# Fitting a nanobody to the helices of an MgtE domain protein

How can a binder grip a surface where greasy side chains lie among charges of both signs? It has to cover the hydrophobic parts while leaving nearby polar groups with water or a partner. Here that surface is a largely helical site on a Paenibacillus magnesium transporter MgtE intracellular domain-containing protein, possibly just one domain of it. All structures and outcomes below are computed, and none comes from a binding measurement.

Target sequence: MIKLNQYEYKEEYTYYMLQALREGDKEVFRKDFLNLHPTDQTEFFLSLDDNRRLRIYSFLHPTEFSEIFSELNPDMQKKIIVELDRKYAIDMLNELPSDDAADFFGLLTHKEADFFLTRMEKDAFL

Starting nanobody (VHH): EVQLVESGGGVVQPGGSLRLSCVASRITDDSYVMAWYRQTPGNQRDWLATIVYKDVTFYADSVKGRFTVSRDNAKNTVYLQMNSLRPEDTALYYCRDNRRGYWGQGTLVTVSS

Predicted structure:
């Protein structure tokens, strides 16, 4: 596990992750990214523009992204959750610790929460 | 492949209202997650609101209660109704296809104090 603020070649490490992300080299990106300390994973994620983030979602498993998601502030959580495919979002939310999941759903209105909590049959709400 | 065109920007006094429109291309069979952003010079785009499917909506705290996103699928159009406008709402406003990452060209809103 690498801590970038203690890593002499931080700029090169970040450059190669960005290159792998840009070129669609999923397994190269995953190797380098998942070797980072969780705090550095989150900082790298937050440094990306909105379109580069779309590619990260396709490269990470829901469990892996749940660790990033739980570190985001509330406004960012709301922004990001609607960038995810619905099935991926549900799978990711199911991987959160129960208190983190409760905190997230506490940010939502009833209608917003229903979008994620149910695999719709309308009578399931009665 | 999706083309997005924003319109409805202009100059408005503080406290005023504007409605922005975003027309998606006529080939629209899978553009069901649409969002509004705004940008001031030298800054990243700020997320404002997202509409999912017909009428499930999410808002940034900064605009909640003042802005409303809606859609008319028959016209392939998403709207942003902006009320109680403030000078800090002055920005270039963009719509985005969140599924595909496409952006429109933007429409300028100026709220003069």
């Amino acid at each position: 596990m690498i801590k970038l603020n203690q890593y002499e070649y931080k700029e090169e490490y970040t450059y190669y992750m960005l290159q792998a992300l840009r070129e669609g080299d999923k397994e190269v990106f995953r190797k380098d990214f998942l070797n980072l300390h969780p705090t550095d994973q989150t900082e790298f994620f937050l440094s990306l523009d909105d379109n580069r983030r779309l590619r990260i979602y396709s490269f990470l498993h829901p469990t892996e992204f749940s660790e990033i998601f739980s570190e985001l502030n509330p406004d960012m959580q709301k922004k990001i959750i609607v960038e995810l495919d619905r099935k991926y979002a549900i799978d990711m939310l199911n991987e959160l610790p129960s208190d983190d999941a409760a905190d997230f759903f506490g940010l939502l209105t009833h209608k917003e929460a229903d979008f994620f909590l149910t695999r719709m049959e309308k009578d399931a709400f009665l | 492949e999706v083309q997005l065109v924003e319109s409805g920007g202009g100059v408005v006094q503080p406290g005023g209202s504007l409605r922005l429109s975003c027309v998606a291309s006529r080939i629209t069979d899978d553009s069901y997650v649409m969002a509004w952003y705004r940008q001031t010079p030298g800054n990243q785009r700020d997320w404002l609101a997202t509409i999912v499917y017909k009428d499930v909506t999410f808002y940034a705290d900064s605009v909640k209660g003042r802005f409303t996103v809606s859609r008319d699928n028959a016209k392939n159009t998403v709207y942003l109704q902006m009320n109680s406008l403030r000078p800090e709402d002055t920005a270039l406003y963009y719509c985005r296809d969140n599924r595909r990452g496409y952006w429109g060209q933007g429409t300028l809103v100026t709220v003069s104090s």

Numbering runs sequentially along each chain, without an antibody scheme. Each trial makes substitutions in the nanobody and is compared with the running best, initially the starting design.

## Trial 1: V33Y and G101L

What happens when side chains in CDR1 and CDR3 both grow?

Prediction: The pair is predicted to impair binding. Binder V33 only grazes target V82, while the backbone of binder G101 hydrogen-bonds to target N51. The variant has no reliable docked position. Crowding is plausible, but either substitution could be responsible.

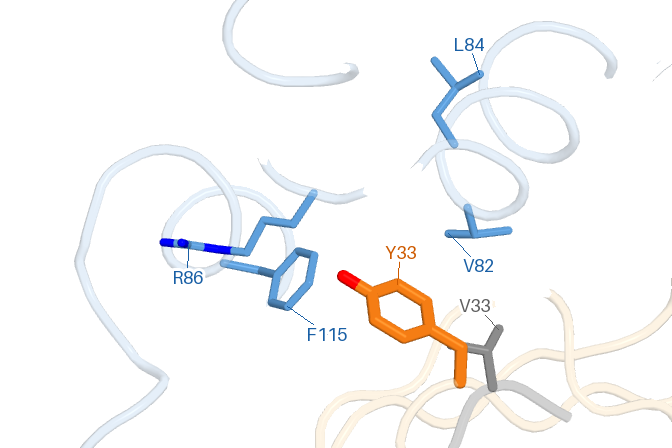
V33Y near target V82, L84, R86 and F115, with the old side chain gray, the new one orange and target residues blue. These views use one predicted model apiece and draw its polar contacts as dashes; only those that persist from model to model count as bonds in the text.

## Trial 2: Y53M

Can methionine stand in for a CDR2 tyrosine?

Prediction: Y53M is predicted to impair binding severely. The tyrosine rests against target F115, and without it the complex cannot be modelled confidently. A flexible chain may be a poor replacement for a flat ring here.

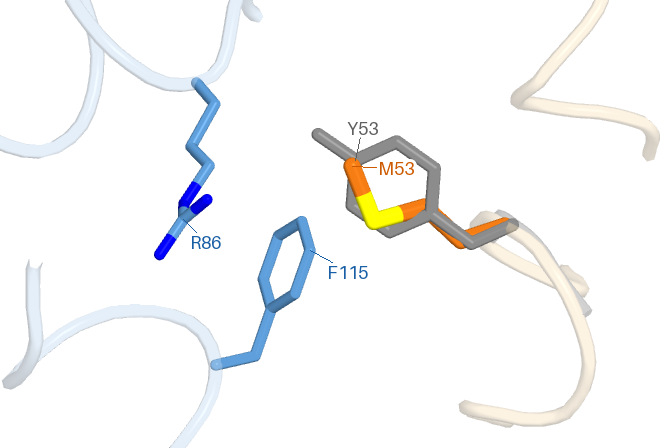
Y53M laid onto the earlier design's pose, beside target R86 and F115.

## Trial 3: F58L

Does this CDR2 phenylalanine give way easily to leucine?

Prediction: A large impairment of binding is predicted. Binder F58 lies against target V82, E112 and F116, whereas the leucine variant finds no dependable pose. Both residues are hydrophobic, so greasiness alone seems insufficient.

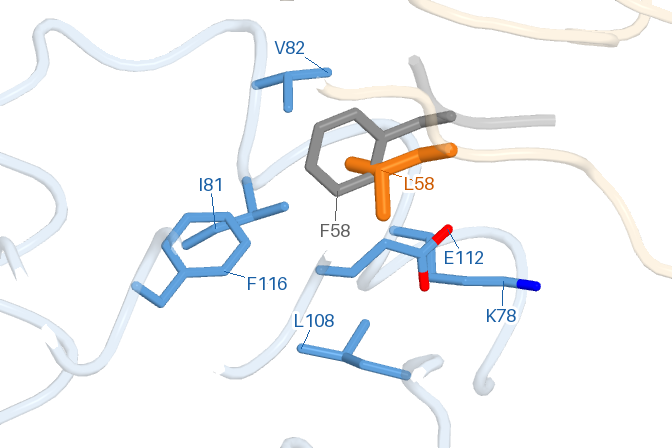
F58L among target K78, V82, E112 and F116.

## Trial 4: R96G

What follows from removing a CDR3 arginine side chain?

Prediction: Binding is predicted to be greatly impaired. Binder R96 leans on target D50, hydrogen-bonds to its backbone and to target N51, and forms a salt bridge with target E83. Glycine has no side chain for these jobs, which likely explains why the docking becomes uncertain.

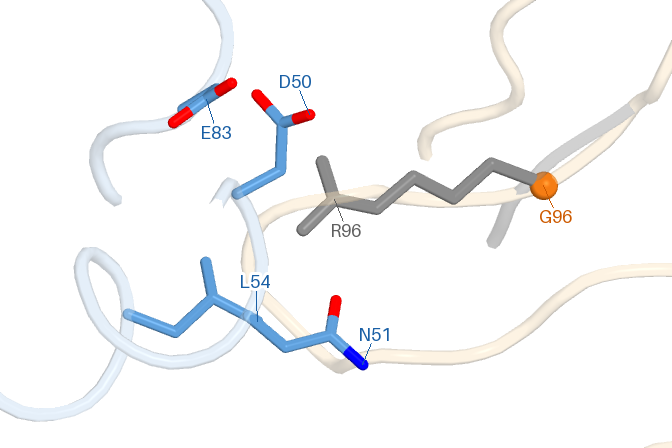
R96G laid onto the earlier design's pose, near target D50, N51 and E83.

## Trial 5: T57S

Does a single methyl group in CDR2 matter?

Prediction: T57S is predicted to improve binding and joins the running best. Threonine and serine both just brush target E112, so the contacts do not explain the gain.

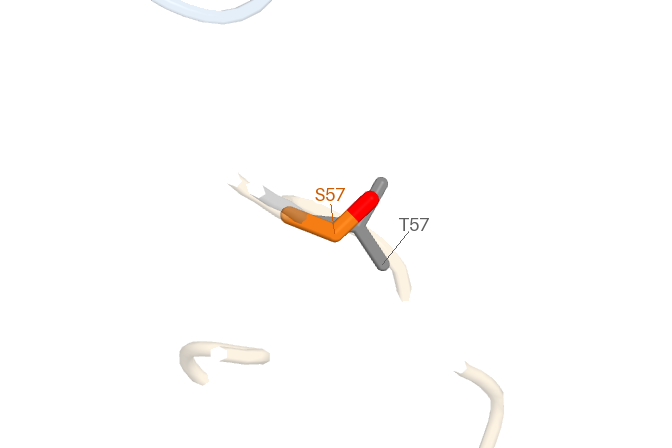
T57S, with no target residue close enough to be drawn.

## Trial 6: D30S and V33I

How does CDR1 respond to losing a charge and gaining a carbon?

Prediction: Together these are predicted to impair binding sharply. Binder D30 has no lasting target contact, and binder V33 hardly reaches target V82, yet the variant's placement is unreliable. An effect on loop shape is possible, though the contacts offer little explanation.

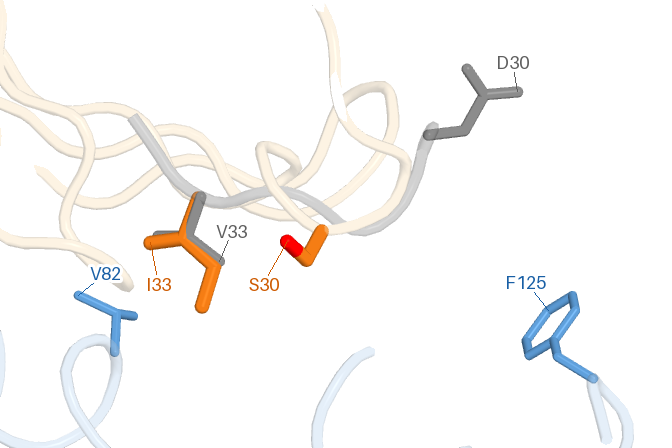
V33I and D30S, shown with target V82 and F125.

## Trial 7: T50F

What does an aromatic ring do at the start of CDR2?

Prediction: T50F is predicted to impair binding heavily. The compact threonine sits against target V82, and no convincing complex emerges with phenylalanine. The space may be too tight for a ring.

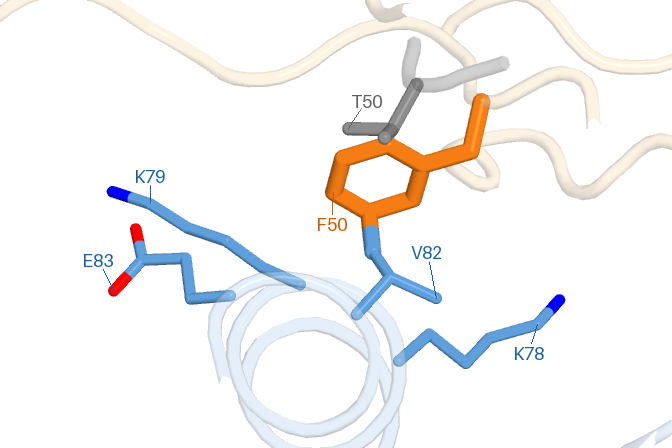
T50F beside target K78, K79, V82 and E83.

## Trial 8: V52W and S57T

What if CDR2 takes a tryptophan while position 57 returns to threonine?

Prediction: The pair is predicted to improve binding greatly and becomes the running best. Binder V52 touches target V82 and F115. Tryptophan keeps both, adds target R86, A89 and F116, and hydrogen-bonds to the backbone of target V82. Elsewhere, binder R99 now meets target D85, and binder W103 meets target D50.

Position 57 still only skims target E112. Since this design differs from the start by V52W alone, the tryptophan earns the credit. Its broad ring and NH group appear well suited to a hydrophobic patch with an available backbone carbonyl.

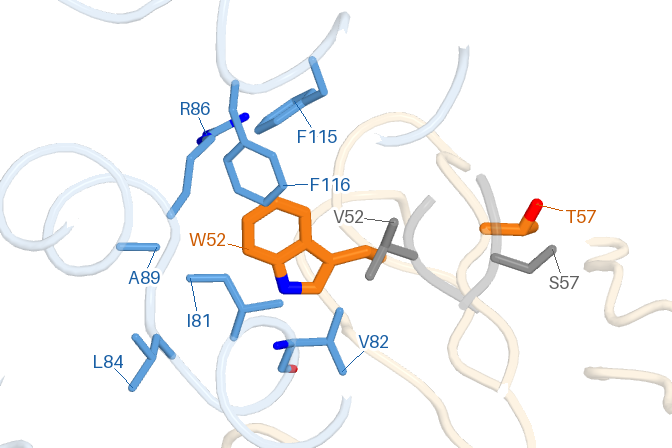
V52W and S57T, shown with target V82, R86, A89, F115 and F116.

## Trial 9: Y53M and R100S

With W52 next door, how does methionine fare alongside a CDR3 serine?

Prediction: This combination is predicted to impair binding severely. Binder Y53 now lies against target R86 and F115, while binder R100 has only a glancing contact with target L54. The variant lacks a trustworthy pose. Trial 2 makes Y53M the likelier cause, without clearing R100S.

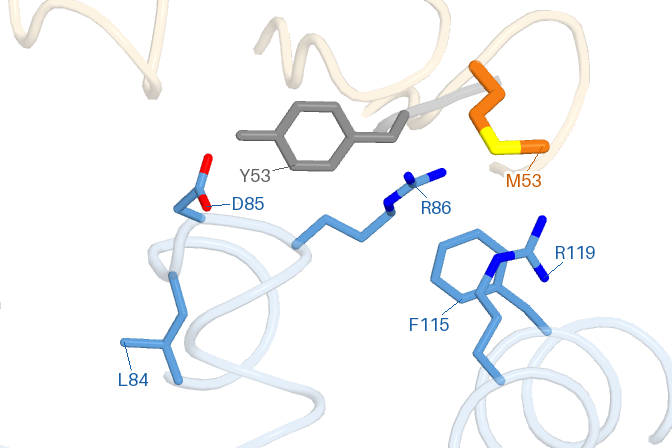
Y53M near target D85, R86 and F115.

## Trial 10: Y32L and F58I

What comes of making two aromatic residues, in CDR1 and CDR2, aliphatic?

Prediction: The two are predicted to improve binding, and both enter the running best. Position 32 makes no stable target contact before or after. At binder position 58, isoleucine keeps target V82 and E112 and trades target F116 for K78.

Binder W52 gains a hydrogen bond to the backbone of target L84, and binder Y37 rests on target K79, while binder R99 loses its packing and salt bridge with target D85. Isoleucine branches closer to the backbone than leucine and may fit differently, but neither substitution is tested alone.

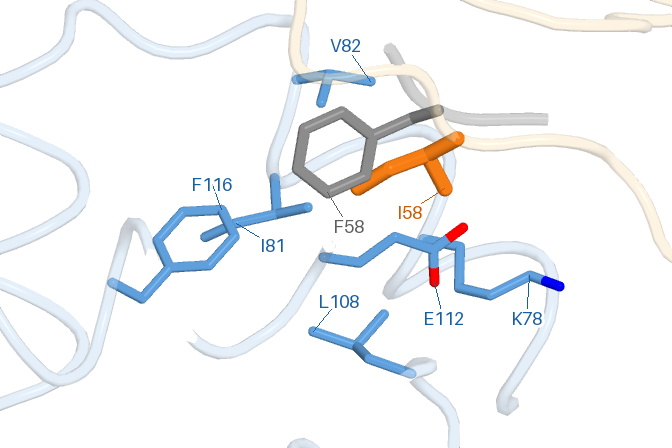
F58I among target K78, V82, E112 and F116.

## Trial 11: G101L

What does this CDR3 leucine do by itself?

Prediction: G101L is predicted to impair binding. Leucine presses against target D50, N51 and L54 in place of glycine's backbone hydrogen bond to target N51. Meanwhile, binder D55 takes over from binder K54 at target F115 and pairs with target R86. These gains apparently do not repay the lost bond or the cost of covering polar groups with a greasy side chain.

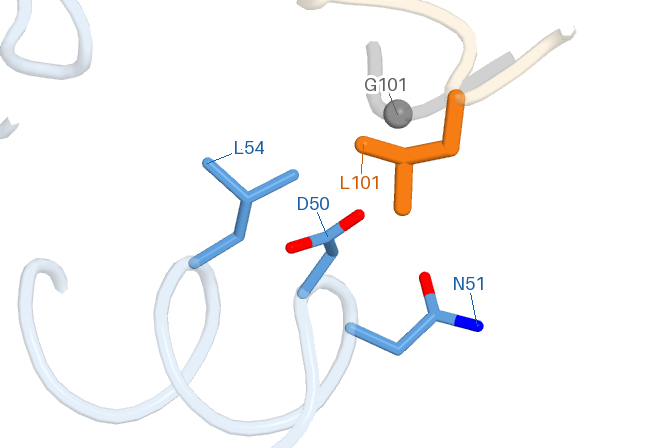
G101L beside target D50, N51 and L54.

## Trial 12: T57P and Y59M

How does the end of CDR2 take proline and methionine?

Prediction: Binding is predicted to be strongly impaired. Binder T57 scarcely touches target E112, but the backbone of binder Y59 hydrogen-bonds to target K78. The variant cannot be placed with confidence. Proline could distort the strand presenting that bond, although methionine may contribute too.

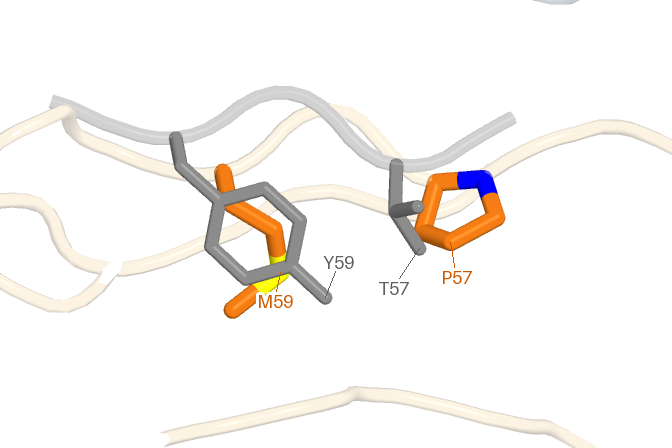
Y59M and T57P, with no target residue near enough to be drawn.

## Trial 13: R96K and N98Y

What if CDR3 swaps one positive residue for another and adds a tyrosine?

Prediction: The pair is predicted to impair binding greatly, leaving the docking unresolved. Binder R96 links target D50, N51 and E83, and binder N98 hydrogen-bonds to the backbone of target V82. Lysine keeps the charge but lacks arginine's fan of hydrogen-bond donors, and tyrosine is much bulkier than asparagine. Either could be costly.

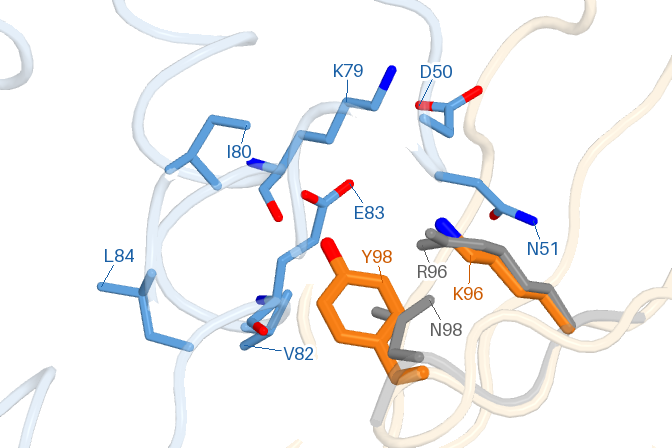
N98Y and R96K laid onto the earlier design's pose, near target D50, N51, V82 and E83.

## Trial 14: V33L and R96K

How does the same lysine behave with a CDR1 leucine?

Prediction: These substitutions are predicted to impair binding severely. Binder V33 has just a light touch on target V82, compared with R96's three target partners, and no credible pose results. The shared R96K is suspect, but every variant that enlarges position 33 also fares poorly.

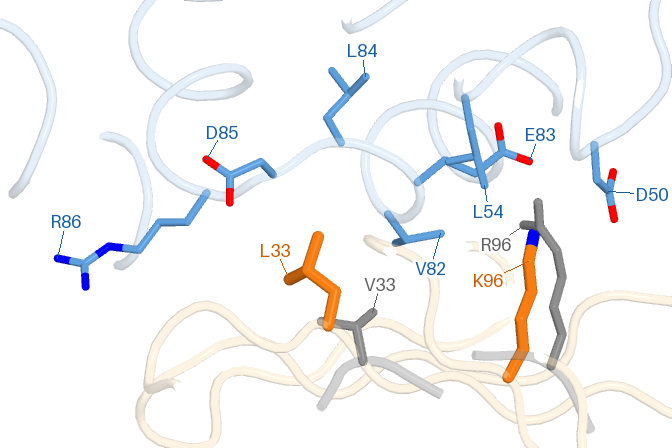
R96K and V33L, shown with target D50, V82 and E83.

## Trial 15: T50I and R96S

What happens with a greasier residue in CDR2 and a shorter one in CDR3?

Prediction: A steep impairment of binding is predicted, with no well-defined complex. Isoleucine replaces the threonine that rests on target V82, and serine is probably too short to span target D50, N51 and E83. Their separate effects are unknown.

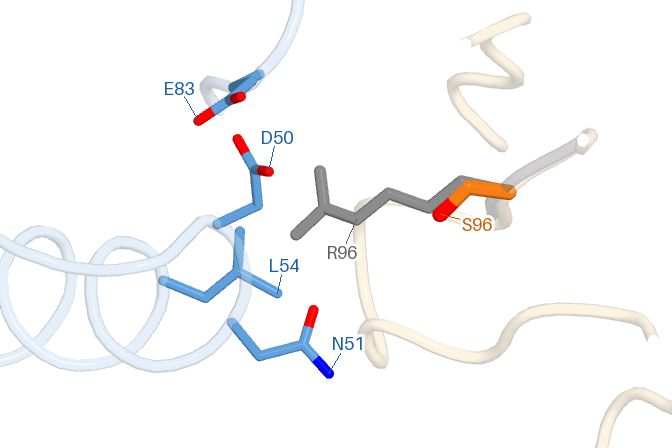
R96S laid onto the earlier design's pose, near target D50, N51 and E83.

## Trial 16: Y59F and R96Y

What if CDR2 loses a hydroxyl while tyrosine replaces the CDR3 arginine?

Prediction: The pair is predicted to impair binding greatly. Binder F59 retains the backbone hydrogen bond to target K78. Binder Y96 still leans on target D50 but loses both hydrogen bonds and the salt bridge, while binder N98 gains contact with target E83. The missing polar network is the likeliest cause.

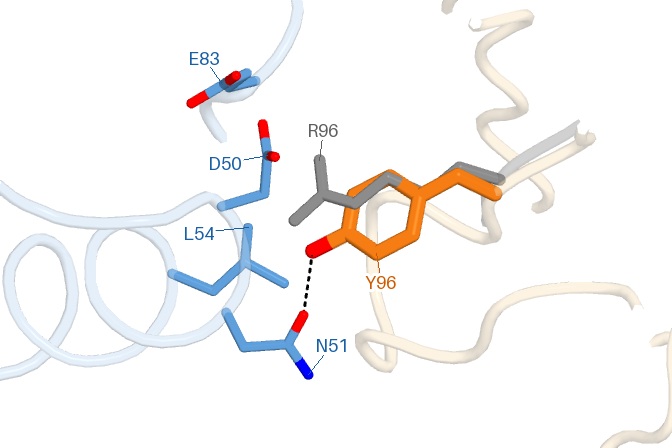
R96Y beside target D50, N51 and E83.

## Trial 17: I58E and G101H

How do polar side chains fare at these CDR2 and CDR3 positions?

Prediction: They are predicted to impair binding heavily, and the model settles on no reliable arrangement. Glutamate puts a negative charge where isoleucine meets target K78, V82 and the likewise negative E112. Histidine adds bulk where glycine's backbone bonds to target N51. Both are plausible liabilities.

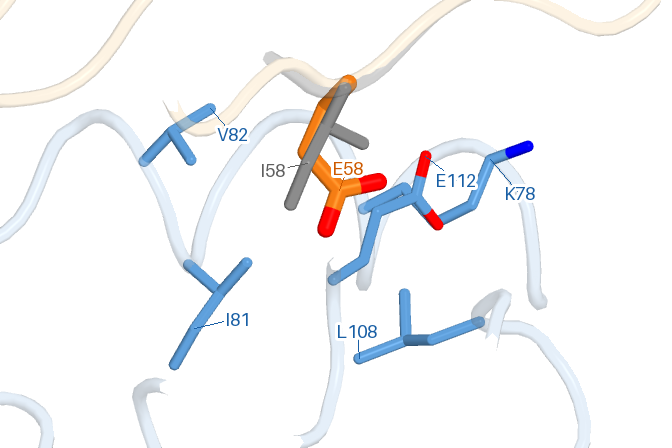
I58E laid onto the earlier design's pose, near target K78, V82 and E112.

## Trial 18: I58L

Are two isomers interchangeable in CDR2?

Prediction: I58L is predicted to impair binding severely. Isoleucine nestles against target K78, V82 and E112, while leucine again yields an uncertain complex. Their size is the same, so shape probably makes the difference.

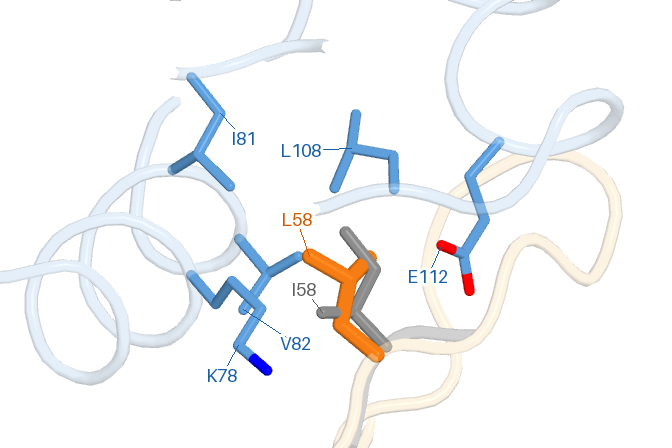
I58L among target K78, I81, V82 and E112.

## What this target wants

The overall best is the design from trial 10, carrying Y32L, V52W and F58I. Its interface is modelled confidently, and it is predicted to bind far better than the start.

Final sequence: EVQLVESGGGVVQPGGSLRLSCVASRITDDSLVMAWYRQTPGNQRDWLATIWYKDVTIYADSVKGRFTVSRDNAKNTVYLQMNSLRPEDTALYYCRDNRRGYWGQGTLVTVSS

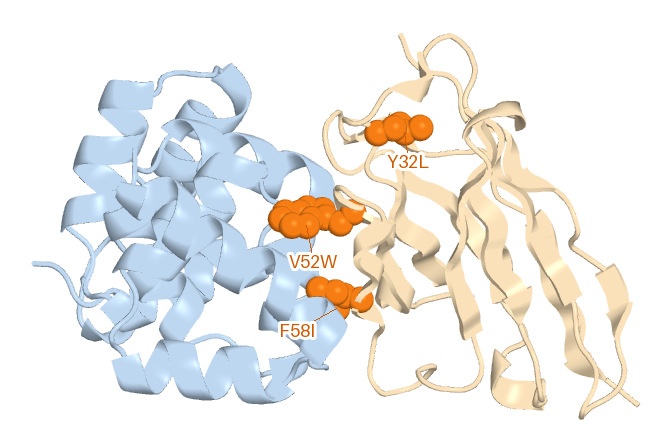
The whole final complex, with the target pale blue, the binder pale orange and side chains that differ from the start as orange spheres.

The predictions favor a CDR2 shaped around target V82, F115 and F116. Binder position 52 suits tryptophan, which combines broad packing with hydrogen bonds to the target backbone. Position 50 favors compact threonine, position 53 keeps tyrosine, and position 58 accommodates isoleucine or phenylalanine.

At the polar patch of target D50, N51 and E83, they favor arginine at binder position 96 and glycine at 101. Framework residues complete the modelled interface: binder Y37 and W47 rest on target K79, D61 pairs with target K78, and W103 hydrogen-bonds to target N51.

The predictions argue against replacing binder R96, or placing a ring at 50, methionine at 53, or leucine at 58 or 101. Larger residues at 33, proline at 57 and glutamate at 58 also look risky, though they appear only in combinations.